Designing an antibody Fv against a DUF1877 family protein

The starting design is an antibody Fv that sits against a mostly helical patch of its target, a DUF1877 family protein from Bacillaceae. All structures and binding effects described here are computed, not measured.

Starting design: VH: DVQLQESGPSLVKPSQTLSLTCSVTGDSVSSKAWSWIRKFPGNRLEYMGYVNKKGNAGYNPSLKSRISITRDTSKNQYYLDLNSVTTEDTATYYCANLLLSYWGQGTLVTVSA VL: DIVLTQSPATLSVTPGNSVSLSCRASQSVGDYLHWYQQKSHESPRLLIKFVSTLASGIPSRFSGSGSGTDFTLSINSVETEDFGMYFCQQNNQPTYTFGGGTKLEIK

Target: MGYDISLYKIPTKLKDQYINEDDLYDIAYGDDDENYLLAYTNFSMGNPKSSDFAEVFDIFLTNNDYFKIYKMSDYHEAKSRLQTMDIDDGLLERINKFLNIIENELNKGEIIFFCCG

In silico complex, binder last:
Amino acid sequence: MGYDISLYKIPTKLKDQYINEDDLYDIAYGDDDENYLLAYTNFSMGNPKSSDFAEVFDIFLTNNDYFKIYKMSDYHEAKSRLQTMDIDDGLLERINKFLNIIENELNKGEIIFFCCG
Amino acid sequence: DVQLQESGPSLVKPSQTLSLTCSVTGDSVSSKAWSWIRKFPGNRLEYMGYVNKKGNAGYNPSLKSRISITRDTSKNQYYLDLNSVTTEDTATYYCANLLLSYWGQGTLVTVSA
Amino acid sequence: DIVLTQSPATLSVTPGNSVSLSCRASQSVGDYLHWYQQKSHESPRLLIKFVSTLASGIPSRFSGSGSGTDFTLSINSVETEDFGMYFCQQNNQPTYTFGGGTKLEIK
């Protein structure tokens, strides 16, 4: 048991629409979820590295569904917070993988979101 | 809402240690990273350093041998200590969050014999 | 250290006119360039973060643009409450630095 943290992109058909939490739920837990999954990681319950990861990205760790649409300004804030944090090399590599994917997808004009739960 | 308030002496003699307190209300000092900034006469701003969420500090290299930034979670405060001050350390001192999106009101410290 | 050079040092304007304030960095700061306003006897106030993103509660007459080393803060139709000092600030890497400021004053 632990925290599952996923990053998804929004299907093209939804990009011009208002997007609510039910839309995000359907993407993350739908039959075609692997087509929109960009990145995944997990942490055991009580692992202190999970709080560092959550701090970088300003996300809430929960086993109850949590969604956060991620914008370019959120990416820049995450990069800025990371500059002053004490992060071990293994966790830093996992964080950097997410940061690189976020930057690339946002530069393509994709709408992306975190899902925890 | 989070509020920050600087306190400490307004006058410090050369060669002494300047010690300031930032009192945090509306949030825990241990839940965020915090900064100290100063503004010299003539409107020059200088970033002094930070204390992160784990209590570790990073400093402006120009101040590194003289500066200490610490915190006390039981009092919900963080601190600036600047050793061996000269008249060139006369400035208004501000506390702020790490990303400098909200600031205290500032406190003027004059270093004079 | 990354030096931020602001120009002009002083800008006189009649309320209702528009102005632009310049900030140049000695090396690229990417998108990690921010703008602050400071009025007399007040603390600095964040206006623009990350080049062009308005901070919470800032009127839309403020805007930012630029990239890399050359950045601009624009104020469309200056209002009397806009007079004061304006600073750019970079956090591309520690040590974070500020520009020398532009004083915006009534003509």

Numbering is sequential along each chain, not by an antibody scheme. The light chain follows one target helix: light-chain Asp31, Tyr32 and Phe50 gather around target His76, light-chain Lys49 forms a salt bridge with target Glu77, and CDR-L3 hydrogen-bonds to target Ser80 and Gln83. Heavy-chain Tyr50 and Leu98 rest on target Thr84 at the end of that helix, while CDR-H2 also faces the target's acidic Asp52, Glu55 and Asp86. Each variant is built on and compared with the current lead, initially this design.

1. In the heavy-chain Y50T variant, predicted recognition of the target is far poorer than in the current lead. Tyr50 lies against target Thr84, and with threonine the complex cannot be placed reliably. The short side chain probably cannot fill the space the ring occupies.

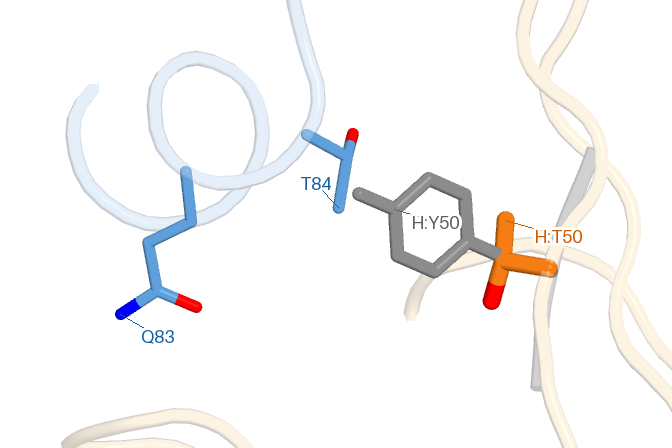
Heavy-chain Y50T overlaid on the lead's pose near target Gln83 and Thr84, with the old side chain gray, the new one orange and target residues blue. Here and below, any dashes link polar atoms that lie close in one sampled model; the text follows the consensus of the predictions, so the two can differ.

2. With light-chain Y32Q applied, binding is predicted to be greatly reduced. Tyr32 hydrogen-bonds to target His76 and presses against both His76 and Lys79; the variant has no dependable pose. Glutamine can also form hydrogen bonds, so the missing feature may be the broad aromatic face.

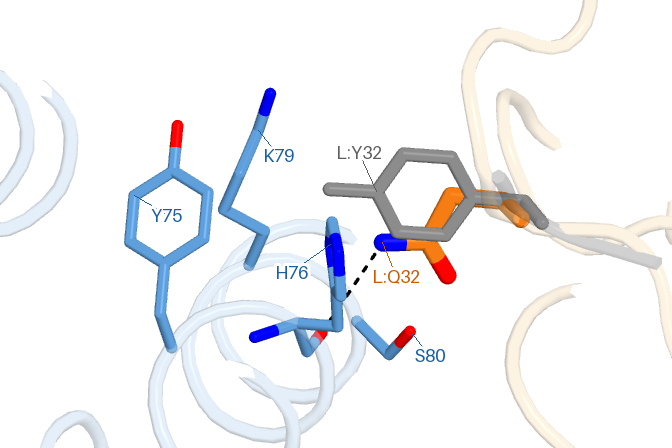
Light-chain Y32Q beside target Tyr75, His76, Lys79 and Ser80.

3. Once light-chain Y96L is introduced, the Fv is expected to become a much weaker binder. Tyr96 hydrogen-bonds to target Gln83, which a leucine side chain cannot do. Losing that bond or the ring could explain the result, though the new geometry is uncertain.

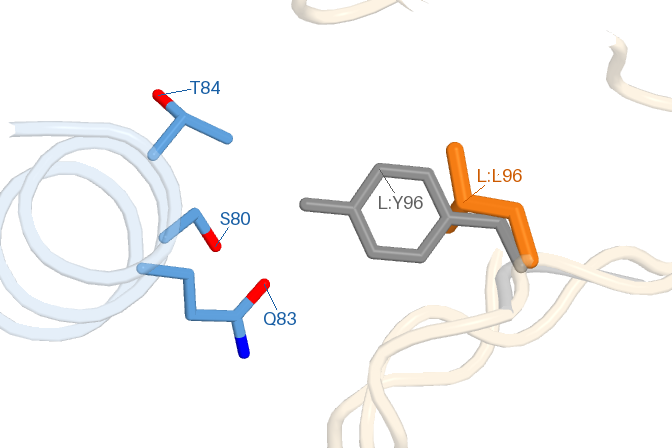
Light-chain Y96L overlaid on the lead's pose near target Ser80, Gln83 and Thr84.

4. In the heavy-chain Y50R variant, computed recognition is far poorer, and no trustworthy pose emerges. Arginine has the length that threonine lacks, but a flexible, charged chain appears to be a poor substitute for a flat ring against target Thr84.

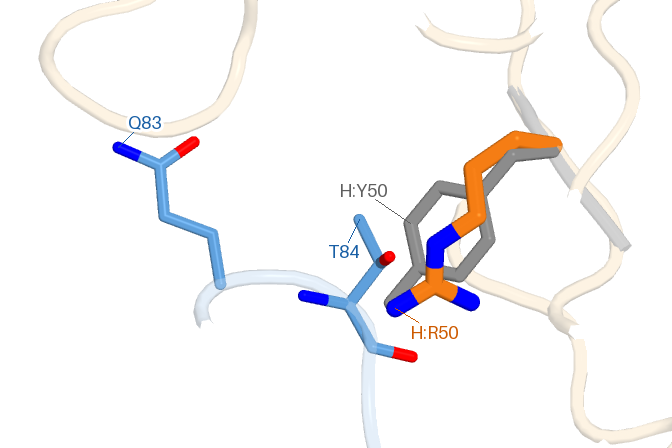
Heavy-chain Y50R overlaid on the lead's pose near target Gln83 and Thr84.

5. With heavy-chain L98I and light-chain Y96I applied, modelled binding falls sharply. The first moves a branch point in a side chain touching target Thr84, and the second removes the hydroxyl that bonds to target Gln83. The new contacts are uncertain. Variant 3 makes position 96 a suspect, but the effects cannot be separated.

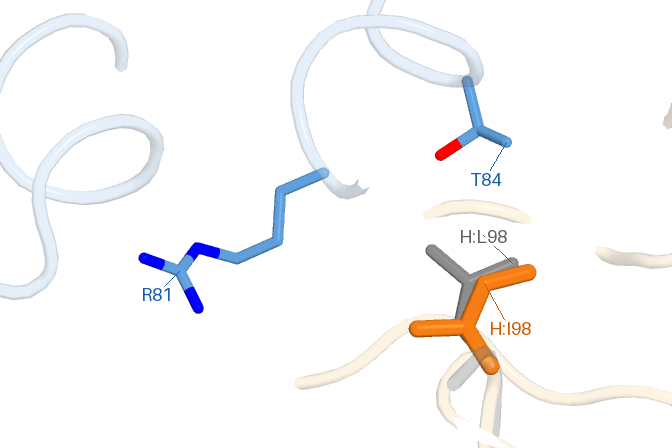
Heavy-chain L98I overlaid on the lead's pose near target Arg81 and Thr84.

6. Once heavy-chain Y50H and light-chain Y32D are introduced, the Fv is predicted to bind far more weakly. The tyrosines covering target Thr84 and His76 are replaced together, and no reliable arrangement is found. Since losing Tyr32 alone is costly in variant 2, this says little about histidine at position 50.

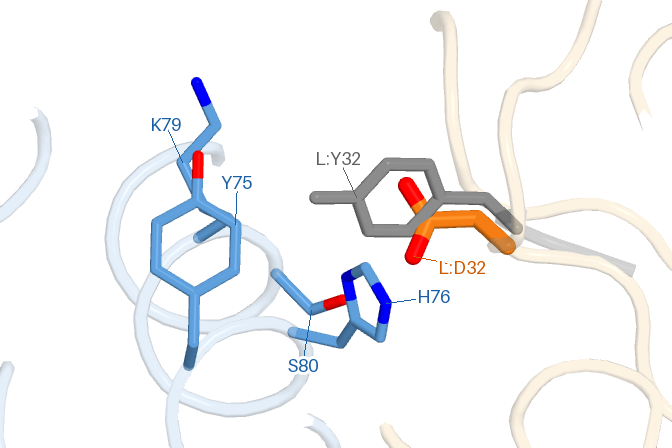
Light-chain Y32D overlaid on the lead's pose near target Tyr75, His76, Lys79 and Ser80.

7. In the heavy-chain Y50L variant, predicted recognition is far poorer than in the current lead. Leucine offers target Thr84 a nonpolar surface, yet gives no convincing pose. Taken with threonine and arginine, this suggests that the site needs tyrosine's shape and that hydrophobicity alone is insufficient.

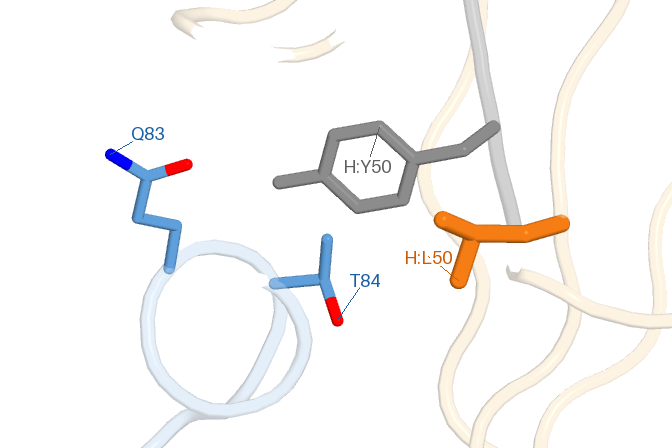
Heavy-chain Y50L beside target Gln83 and Thr84.

8. With heavy-chain K53Y applied, binding is predicted to be roughly maintained. Lys53 leans on target Glu55; tyrosine keeps that contact, reaches target Asp52 and Met85, and hydrogen-bonds to Asp52. Heavy-chain Leu98 also meets target Arg81. However, heavy-chain Asn52 and Lys54 lose their hydrogen bonds to target Asp86, perhaps cancelling the gains. The replacement is not kept.

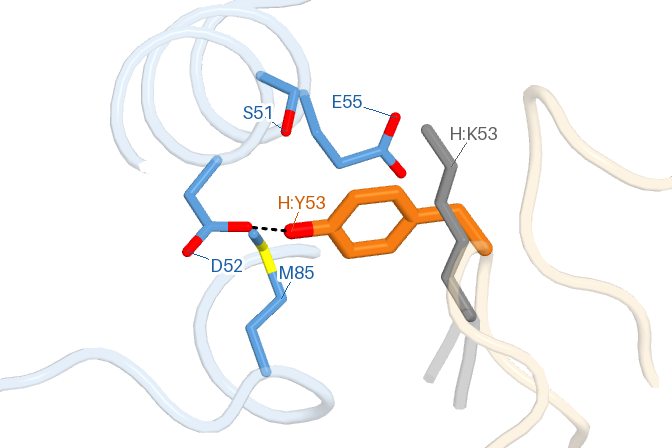
Heavy-chain K53Y beside target Ser51, Asp52, Glu55 and Met85.

9. Once light-chain F50N is introduced, the Fv becomes a much weaker binder in the prediction. Phe50 lies across target His76 and Glu77. Small, polar asparagine probably cannot cover that surface, although its placement is unresolved.

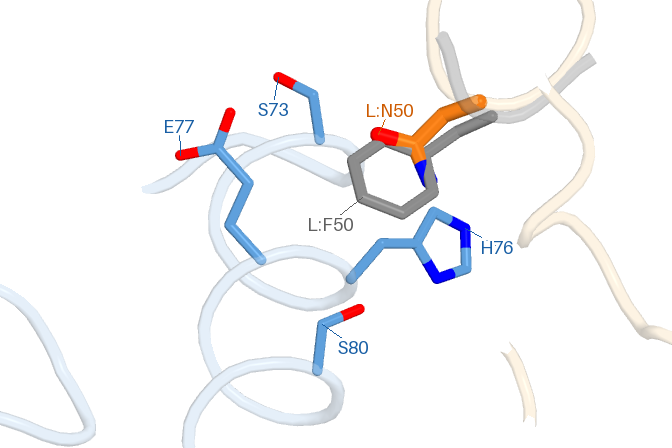
Light-chain F50N overlaid on the lead's pose near target Ser73, His76, Glu77 and Ser80.

10. In the variant with heavy-chain K53R and light-chain D31E, predicted recognition is improved over the current lead. Arg53 retains lysine's contact with target Glu55, adds a salt bridge to it and reaches target Ser51. Glu31 touches target His76 as aspartate does. Arginine's broad, charged tip plausibly suits the acidic patch, but neither replacement is tested alone. Both are carried forward.

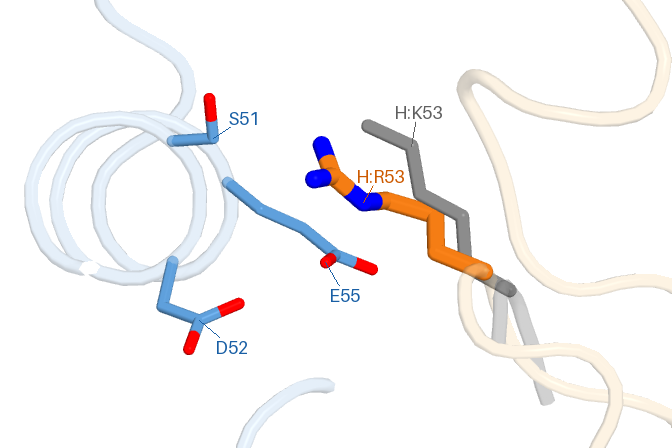
Heavy-chain K53R beside target Ser51, Asp52 and Glu55.

11. With light-chain P94L applied, computed binding is enhanced. Proline makes no lasting contact with the target, whereas leucine settles against target Gln83. The gain may come from that added packing or from a freer CDR-L3 backbone. This variant becomes the current lead.

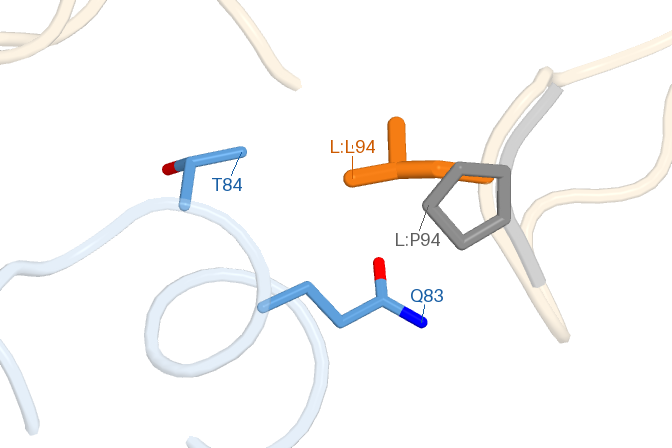
Light-chain P94L beside target Gln83 and Thr84.

12. Once light-chain F50W and Y96E are introduced, the Fv is expected to bind far more weakly. In the lead, Phe50 spans target Ser73, His76 and Glu77, and Tyr96 bonds to target Gln83. Tryptophan might crowd the helix, or glutamate might bury a charge; with paired replacements and no reliable pose, the cause stays open.

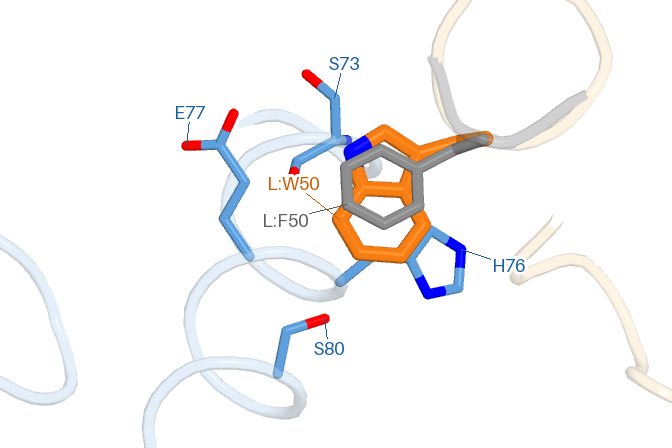
Light-chain F50W overlaid on the lead's pose near target Ser73, His76, Glu77 and Ser80.

13. In the light-chain S52D variant, predicted recognition is about equal to that of the current lead. Neither side chain steadily touches the target, which is probably why the added charge matters little. Serine stays.

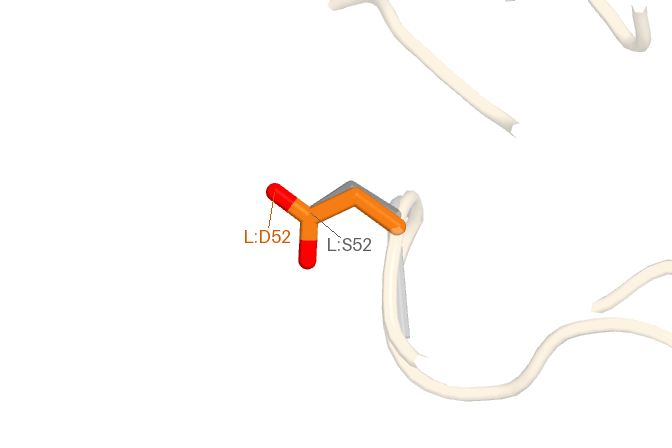
Light-chain S52D, with no target residue near enough to draw.

14. With heavy-chain K54N applied, modelled binding is approximately maintained. Lys54 forms a salt bridge with target Asp52 and bonds to the backbone of target Asp86, while asparagine only grazes Asp86. Heavy-chain Arg53 trades packing for a hydrogen bond at target Ser51, and light-chain Leu94 loses its packing against target Gln83. The contacts do not explain why these losses cost so little. Lysine stays.

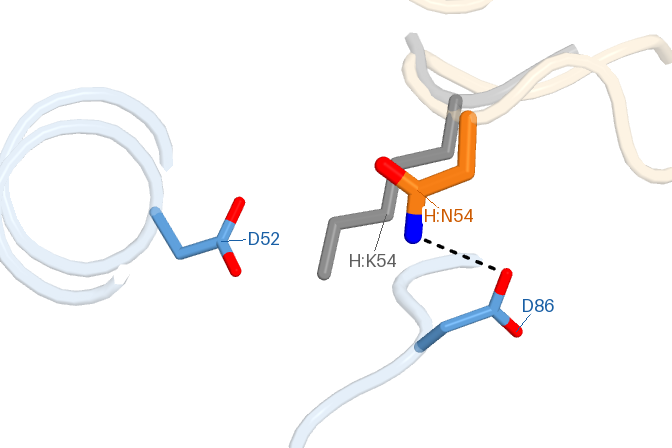
Heavy-chain K54N beside target Asp52 and Asp86.

15. Once heavy-chain L99H is introduced, the Fv is predicted to become a much weaker binder. Leu99 touches target Glu77 and Ser80, but histidine keeps only Glu77. Heavy-chain Asn52 loses its bond to target Asp86. Heavy-chain Arg53 gives up target Ser51 and a salt bridge with target Asp52, pairing with target Asp58 and approaching the like charge of target Arg81. The polar ring may fit poorly enough to shift the heavy-chain contacts.

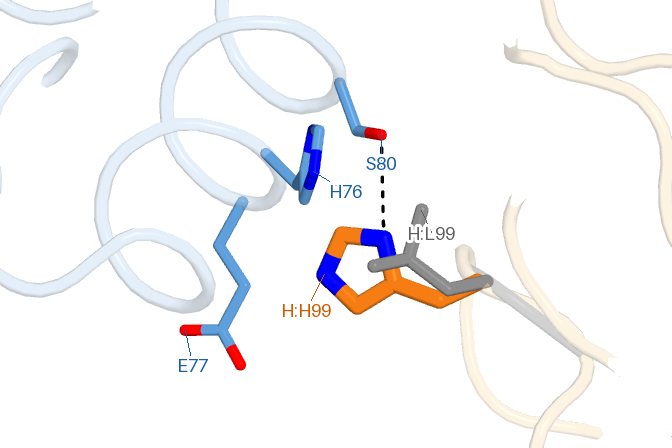
Heavy-chain L99H near target His76, Glu77 and Ser80, with the lead overlaid on the variant's pose.

16. In the variant with heavy-chain A33H and N56K, computed recognition is far poorer. Where alanine only brushes target Glu55 and Thr84, histidine hydrogen-bonds to both and presses on Thr84. Lys56 turns a hydrogen bond to target Asp86 into a salt bridge. Meanwhile, heavy-chain Asn52 and Lys54 lose their bonds to that aspartate, and heavy-chain Arg53 its packing against target Ser51. The larger side chains may disrupt more than they add, though neither can be blamed alone.

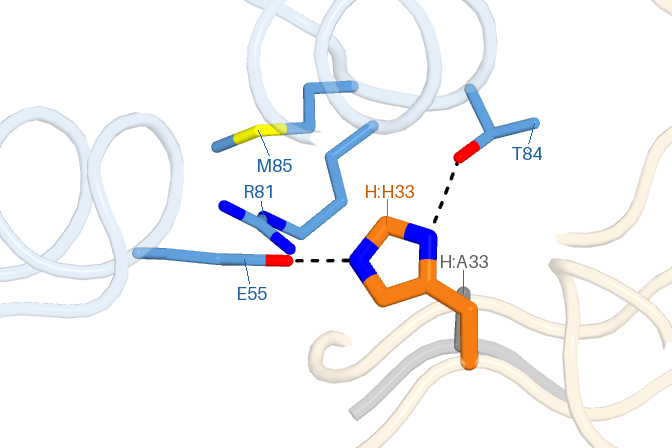
Heavy-chain A33H beside target Glu55, Arg81, Thr84 and Met85.

17. With light-chain Y96W applied, binding is predicted to be enhanced. Tryptophan preserves the hydrogen bond to target Gln83 and adds packing against Gln83 and Thr84. A backbone bond to that glutamine passes from light-chain Asn92 to Leu94, and heavy-chain Leu98 gains contact with target Arg81. An aromatic ring bearing a hydrogen-bond donor seems to suit this site; leucine, isoleucine and glutamate offer no such ring. The replacement is kept.

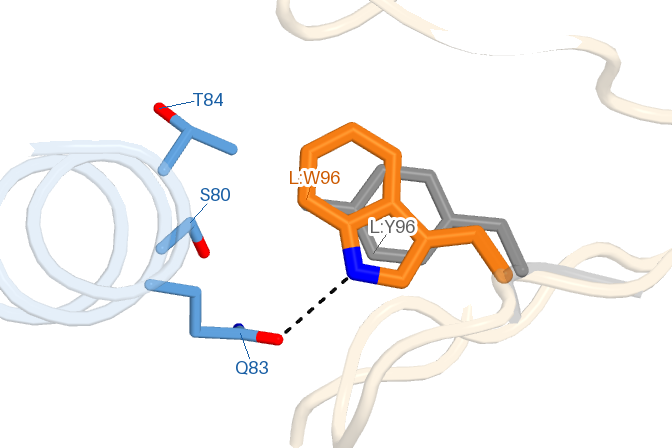
Light-chain Y96W beside target Ser80, Gln83 and Thr84.

Variant 17 is the best design overall, combining heavy-chain K53R with light-chain D31E, P94L and Y96W. Its predicted binding is far better than the starting design's, and its interface is modelled with confidence.

Final design: VH: DVQLQESGPSLVKPSQTLSLTCSVTGDSVSSKAWSWIRKFPGNRLEYMGYVNRKGNAGYNPSLKSRISITRDTSKNQYYLDLNSVTTEDTATYYCANLLLSYWGQGTLVTVSA VL: DIVLTQSPATLSVTPGNSVSLSCRASQSVGEYLHWYQQKSHESPRLLIKFVSTLASGIPSRFSGSGSGTDFTLSINSVETEDFGMYFCQQNNQLTWTFGGGTKLEIK

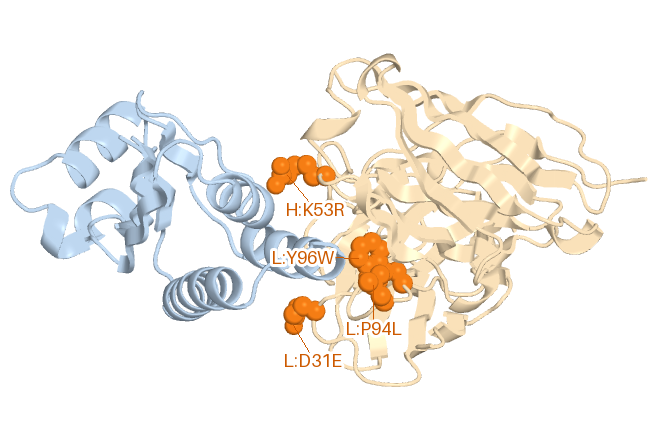
The final complex, with the target pale blue, the binder pale orange and side chains that differ from the start as orange spheres.

Against this target, the predictions favor aromatic side chains along the helix: light-chain Tyr32 and Phe50 around target His76, and light-chain Trp96 and heavy-chain Tyr50 at the end bearing target Gln83 and Thr84. They prefer leucine to proline at light-chain 94 and to histidine at heavy-chain 99. At the acidic patch, the favored design pairs heavy-chain Arg53, introduced together with light-chain Glu31, with target Asp52 and Glu55, while heavy-chain Asn52 and Asn56 hydrogen-bond to target Asp86. Heavy-chain 54 and light-chain 52 tolerate the replacements tried.

The predictions argue against exchanging the interface rings for small, aliphatic or charged side chains, and against enlarging heavy-chain 33 and 56 together. A new hydrogen bond or salt bridge has to be weighed against the contacts it displaces.